Editing a minibinder against a hydrogenase maturation protease

Our target is the hydrogenase 1 maturation protease from Mucispirillum, or possibly one domain of it.

Target sequence: MKKIIVMGVGNYILSDEGVGIHVIKELEKMQWPENVEIYDCGTTGILSFHKFVEADILIAVDAIALKEEPGTIKVYNKDDIMLSRVPMKISPHQIGFQETLFQAELHSHAPEVVTLIGVVPESYAAGTELSECIAEKLPEIIEITAQYINRYIEEYKVC

Starting binder, a minibinder of 89 residues: GNEEEYFKEFDKFERELDELEEELKDVSKESQAIKKFEYMVAKESYETFKEVYEKLKSQGTVSDEIVKRMEEIVERAKSIKELYEEALQ

Folding the sequences together gives this model.
Amino acid sequence: MKKIIVMGVGNYILSDEGVGIHVIKELEKMQWPENVEIYDCGTTGILSFHKFVEADILIAVDAIALKEEPGTIKVYNKDDIMLSRVPMKISPHQIGFQETLFQAELHSHAPEVVTLIGVVPESYAAGTELSECIAEKLPEIIEITAQYINRYIEEYKVC
Amino acid sequence: GNEEEYFKEFDKFERELDELEEELKDVSKESQAIKKFEYMVAKESYETFKEVYEKLKSQGTVSDEIVKRMEEIVERAKSIKELYEEALQ
Repeated sequence: MKKIIVMGVGNYILSDEGVGIHVIKELEKMQWPENVEIYDCGTTGILSFHKFVEADILIAVDAIALKEEPGTIKVYNKDDIMLSRVPMKISPHQIGFQETLFQAELHSHAPEVVTLIGVVPESYAAGTELSECIAEKLPEIIEITAQYINRYIEEYKVC
Repeated sequence: GNEEEYFKEFDKFERELDELEEELKDVSKESQAIKKFEYMVAKESYETFKEVYEKLKSQGTVSDEIVKRMEEIVERAKSIKELYEEALQ
């Protein structure tokens, strides 16, 4: 079976920059097949490298710098990430994600499928809580993420 | 509550720095491409931790202990970044 890793990316103590962490905390309360791992990446690039190498399918959730209304959800594929089509520089950790994926691709094993679920933040303040705007969107973000997980479970079930 | 969540995140930050320090032991033997990647990770860690520290300090919403612990993490991250920067030269 293909290894699916669902990765919460971002800074949990910077409000909406932690949206990915909030999503995976809720996903951990659900039941998943053994080939699905929910992983708290946070902002850790070097410690998380082995997860990029280990995964056949990588689903990441993170805040993005898309010029849209706060709470807008945009989904990017592996080519979007590798060709720098994801809006850059909300925070240093997004540079680390792209570079880590690139290094895995060049020097080891990298996921054949990457899906980045990006959320436009409202707040960048220090704190472990989401802004009201993003908190209201959290159920939708979780549902979209779960839809991708279930899609990939079914699509790659035979290996 | 909230304080425990900060300490858990600080432990994650320190584990990242622990790994970067471990990688530093053999950095002189690595290719220039690997050195650049590790430097980028060290620099990113420092900049991220600095951002957290400055916001925690300026907002005044957490204890002095949390601010001080984060300050120590930033200083450690800066030192590690500088060692990787030297290794690139």

The site on the target combines loops and helices. The loops supply N11 to L14, T43 and T44, and Y124 to T128. The helices supply G45 to L47 and a stretch around P92, E99 and Q103, while D40 sits on a strand. The binder meets this surface with its first two helices.

Every structure here is generated by a model, and every effect on binding is predicted by scoring those structures, with nothing measured. Each mutant is compared with the parent sequence, meaning the best design so far, and its edits are kept only if it improves on that parent.

We begin with R15H in the binder's helix 1, together with K55R and L56F in helix 2. This mutant is expected to be a much weaker binder. R15 only grazes the target's L47, and histidine finds no steady partner. R55 keeps the lysine's hydrogen bond to the backbone of the target's Y124 and adds packing on L14, while F56 extends from A126 to I13 and L14. Meanwhile the binder's F13 loses its contact with I13. The larger side chains may crowd this loop, but we cannot single out one edit.

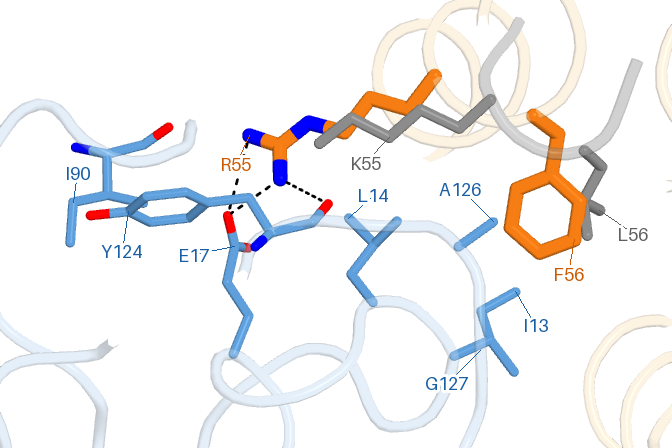
K55R and L56F near the target's I13, L14, Y124 and A126, with old side chains in gray, new ones in orange and target residues in blue. The close-ups each come from a single predicted structure, whose polar contacts are dashed; the text goes by what most predictions agree on, which may be fewer bonds.

Next comes K12H, in helix 1, which is far inferior by the score. The binder's K12 forms a salt bridge with the target's D40. Histidine is shorter and mostly uncharged at neutral pH, and it makes no lasting contact. With just one edit involved, the lost charge pair is the likely cause.

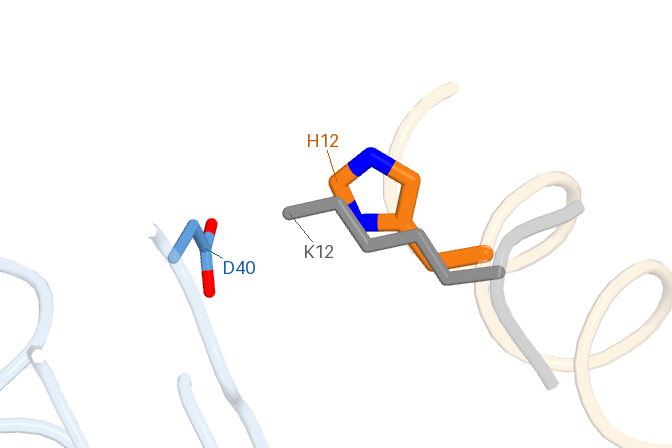
K12H beside the target's D40.

With V41S, in helix 2, predicted binding stays about the same. Valine rests against the target's G45 and I46, and the smaller, polar serine keeps only I46. The binder's L20 picks up L47, while its K12 and K55 each come near a target lysine. These shifts may offset one another, and the parent sequence stays.

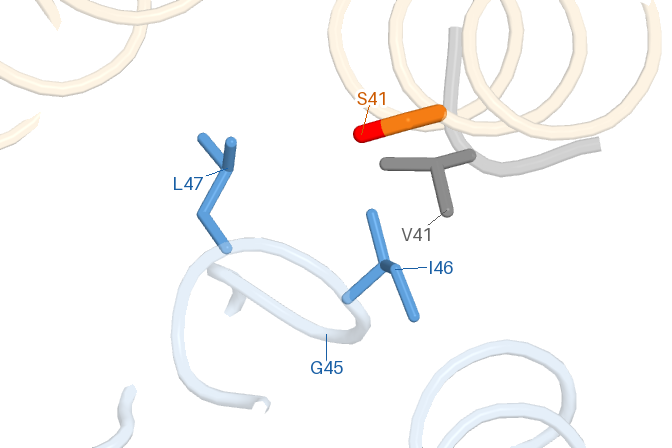
V41S with the target's G45, I46 and L47.

Now we combine E5F and E19M in helix 1 with M40R in helix 2. The expected result is a far weaker binder. E5 hydrogen bonds to the target's Y12 and T128; phenylalanine still lies against both but cannot make those bonds. M19 keeps the target's L47 and lets go of I46. R40 gains a salt bridge with the target's E99, which is not enough to rescue the combination. Losing the bonds at position 5 is a plausible cost, though that edit is not isolated.

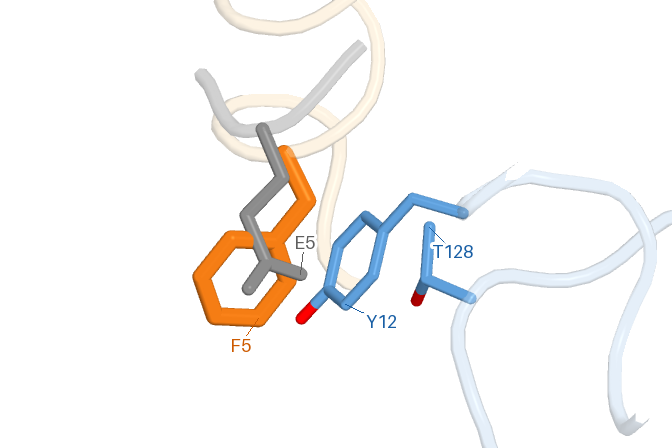
E5F against the target's Y12 and T128.

What about K55R on its own? By the score, it is inferior to the parent sequence. Arginine preserves the bond to the target's Y124 backbone and adds packing on L14 and Y124, while the binder's E9 slips off Y12. Perhaps the broader end of arginine disturbs how the binder sits. The drop is smaller than when R15H and L56F accompany it, which suggests that those two add a cost between them.

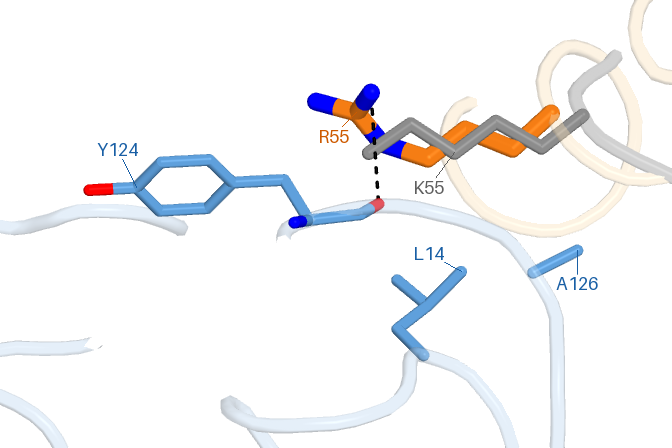
K55R among the target's L14, Y124 and A126.

The next mutant carries E16T and L20W in helix 1 and E44L in helix 2, and we expect it to bind more weakly. E16 accepts hydrogen bonds from the backbone of the target's I46 and L47, near the start of a helix, where exposed amide groups suit a carboxylate. The shorter threonine hardly reaches the target. W20 adds L47 to its contact with I46. L44 lies on the target's P92 and I95 but gives up the glutamate's backbone bonds to H93 and G96. Trading backbone bonds for hydrophobic contact seems a poor exchange here, though the blame cannot be divided.

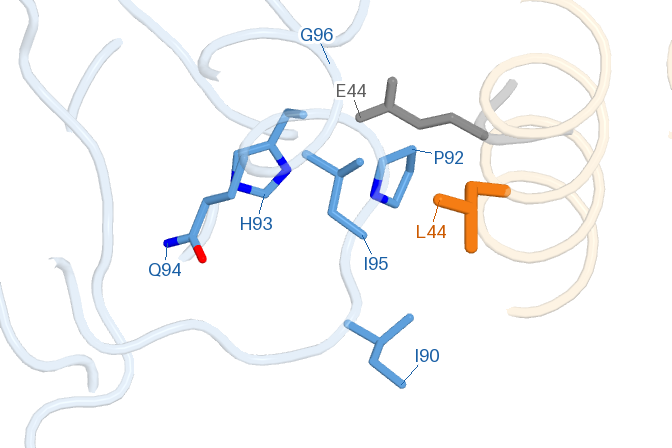
E44L next to the target's P92, H93, I95 and G96.

V52Y, in helix 2, gives what is expected to be a much weaker binder. Valine sits on the target's I13 and L14. Tyrosine keeps both and adds a hydrogen bond to N11, but the surroundings shift: the binder's Y6 gains a bond to the G127 backbone, and its E5 loses the one to T128. A reasonable inference is that the ring is too large for a spot that valine already fills.

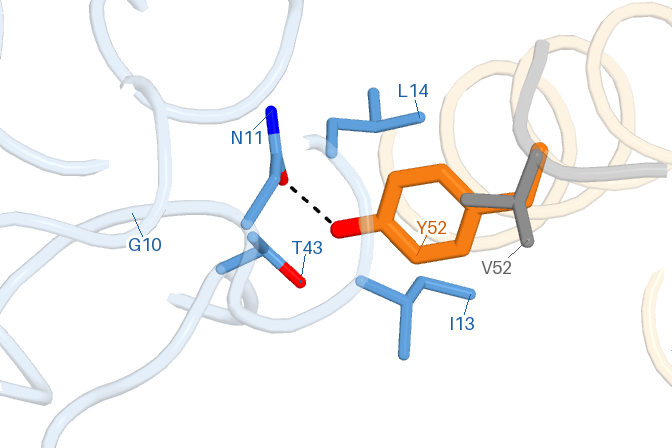
V52Y with the target's N11, I13 and L14.

One helical turn along, L56Y is inferior by the score. Leucine touches the target's A126. Tyrosine also reaches I13 and hydrogen bonds to the backbone of I13 and G127, while the binder's E5 stops packing on T128. The new bonds may not repay the cost of fitting a ring and stripping water from its hydroxyl. That would agree with the earlier mutant containing L56F, although other edits were present there.

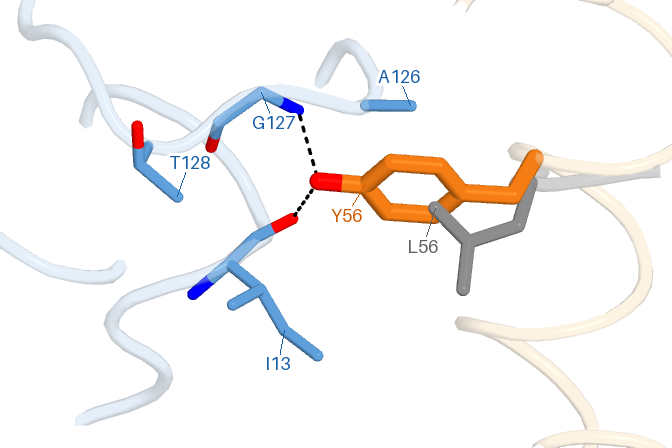
L56Y between the target's I13, A126 and G127.

Back in helix 1, we try E19A. This one is expected to be a stronger binder. Both glutamate and alanine lie against the target's I46 and L47, so the contacts alone do not explain the gain. Alanine probably helps by taking a charge away from two hydrophobic side chains, and it also favors a helix. E19A is carried forward into the new parent sequence.

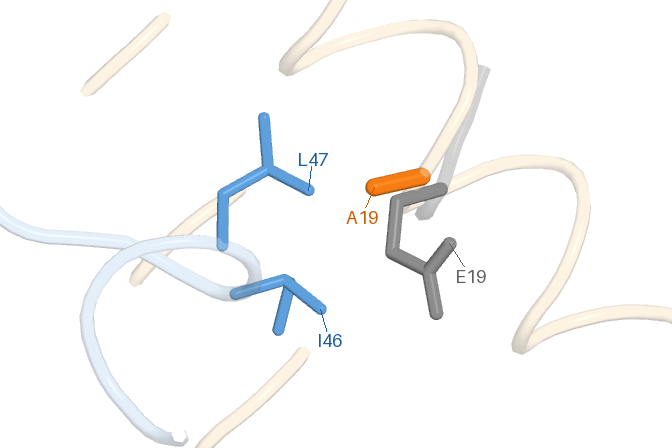
E19A facing the target's I46 and L47.

On that background, F13L leaves the score essentially unchanged. The binder's F13 rests on the target's I13, whereas leucine makes no steady contact, and the binder's E5 also loses its packing on T128. This ring appears dispensable, perhaps because the binder's Y6, F10 and V52 also cover I13. We keep the phenylalanine.

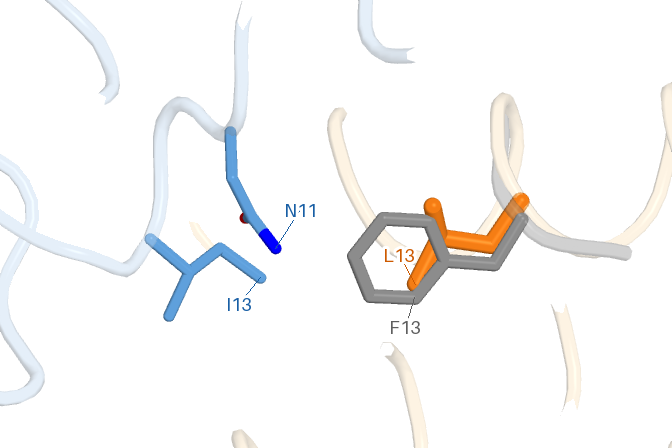
F13L near the target's N11 and I13.

Then we take Y6R and A19I in helix 1, with T48A in helix 2. This mutant is far inferior by the score. In the parent sequence, Y6 lies on the target's I13 and T128, A19 on I46 and L47, and T48 just brushes N11 and T43. The model cannot place the mutant on the target with confidence, so there are no new contacts to interpret. Replacing an aromatic ring with a charge beside I13 could be costly, as could a branched side chain at position 19, but both are guesses.

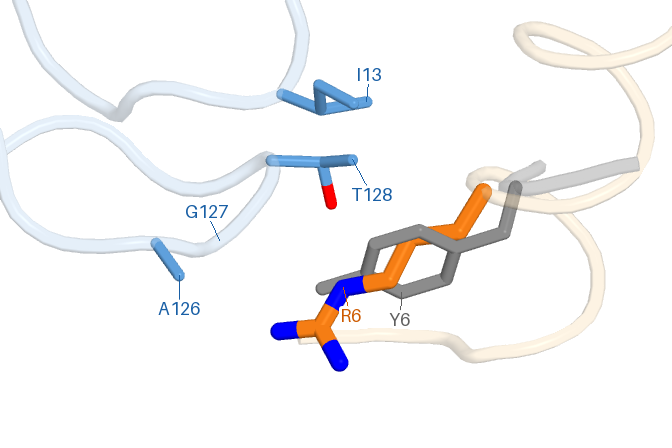
Y6R with the target's I13, A126, G127 and T128.

For A33I, in helix 2, we expect binding much like that of the parent sequence. Alanine is at the fringe of the interface, scarcely in touch with the target's Q103, and the larger isoleucine engages it no better.

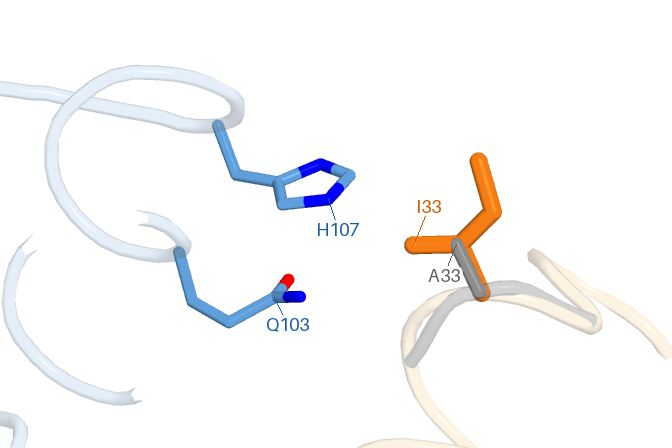
A33I near the target's Q103 and H107.

A33G, at the same position, is also level with the parent by the score. Glycine is just as marginal to the target's Q103. Since neither adding nor removing bulk matters, position 33 seems to contribute little, and alanine stays.

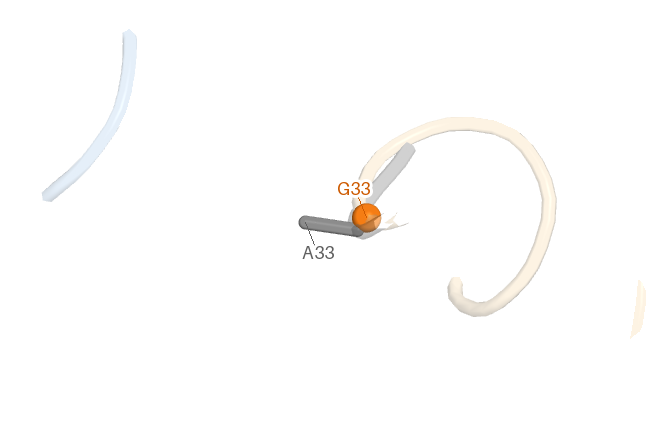
A33G, with no target residue close enough to be drawn.

We return to helix 2's position 55 with K55M, and the prediction is a weaker binder. Methionine packs on the target's L14 and A125 but cannot bond to the Y124 backbone, and the binder's L56 loses A126. The missing bond cannot be the whole story at this position, because arginine keeps it and also falls short. Lysine may offer the best pairing of a slender chain and a hydrogen bond donor.

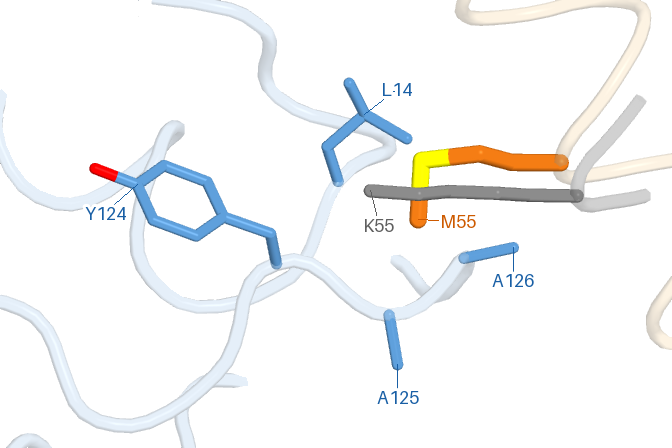
K55M among the target's L14, Y124, A125 and A126.

Now consider E44N and T48E in helix 2, plus V62F in a binder loop. Together they are superior by the score. In the current parent's model, E44 has only glancing contact with the target's P92, I95 and G96, and T48 with N11 and T43. N44 packs on P92 and hydrogen bonds to its backbone, which an amide can do as a donor. E48 reaches far enough to bond to N11 and lie against T43 and P92. F62 settles on the target's A126, where valine had no steady contact.

Elsewhere, the binder's Y6 gains a bond to the T128 backbone, and its E16 adds packing on T44 and a bond to the G45 backbone. The gain may come from engaging three underused positions, but no edit can claim it alone. All three join E19A in the parent sequence.

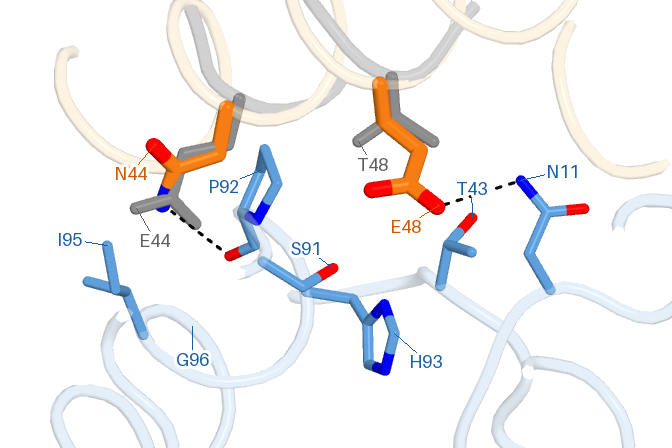
T48E and E44N with the target's N11, T43 and P92.

With L56M, in helix 2, expected binding is neither stronger nor weaker to any clear degree. Leucine packs on the target's A126, while methionine only skims A126 and I13. The binder's E51 gains a salt bridge with the target's K89, but its K55 also comes near that positive charge, and its E16 loses the new contacts with T44 and G45. A flexible chain seems tolerated where tyrosine was costly. Leucine is retained.

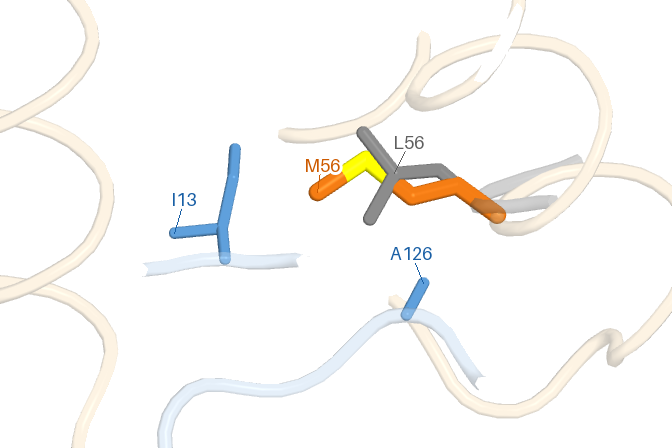
L56M beside the target's I13 and A126.

The best design overall therefore carries E19A, E44N, T48E and V62F. It is expected to be a stronger binder than the starting design, and its modelled interface is confident.

Final sequence: GNEEEYFKEFDKFERELDALEEELKDVSKESQAIKKFEYMVAKNSYEEFKEVYEKLKSQGTFSDEIVKRMEEIVERAKSIKELYEEALQ

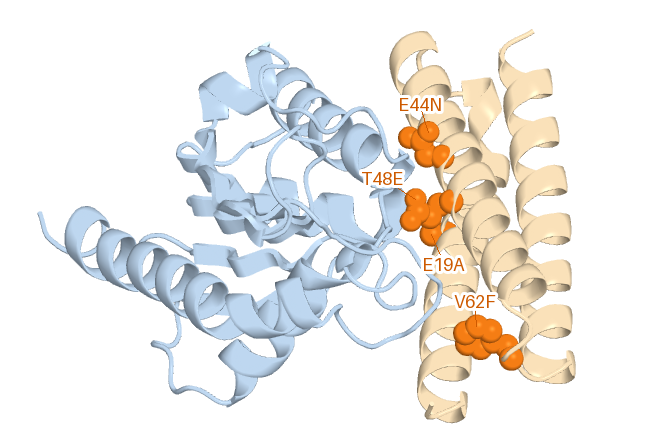
The whole final complex, with the target in pale blue, the binder in pale orange and the side chains that differ from the start as orange spheres.

So what does this target want from a binder? The predictions favor hydrophobic cover on two patches. The binder's Y6, F10 and V52 cover the target's I13, with V52 also on L14, and its A19, L20 and V41 cover I46, with F37 nearby on F49 and T100. Positions 19 and 52 do best with compact, uncharged side chains, and position 56 with leucine or methionine.

Around those patches, the predictions favor well-placed polar groups. Single edits support lysine at binder position 12, for the target's D40, and at 55, for the Y124 backbone. Combined edits suggest keeping E5 for Y12 and T128 and E16 for the backbone of G45 to L47. They also support N44, E48 and F62 as a set, facing the target's P92, N11 and A126. Binder positions 13, 33 and 41 tolerate the changes tried.

The predictions argue against breaking the salt bridge to D40, replacing the binder's K55, or putting tyrosine at 52 or 56. Beside the target's I13 and L14, larger side chains repeatedly add contacts yet lower predicted binding, so a close fit appears to matter more than extra bulk.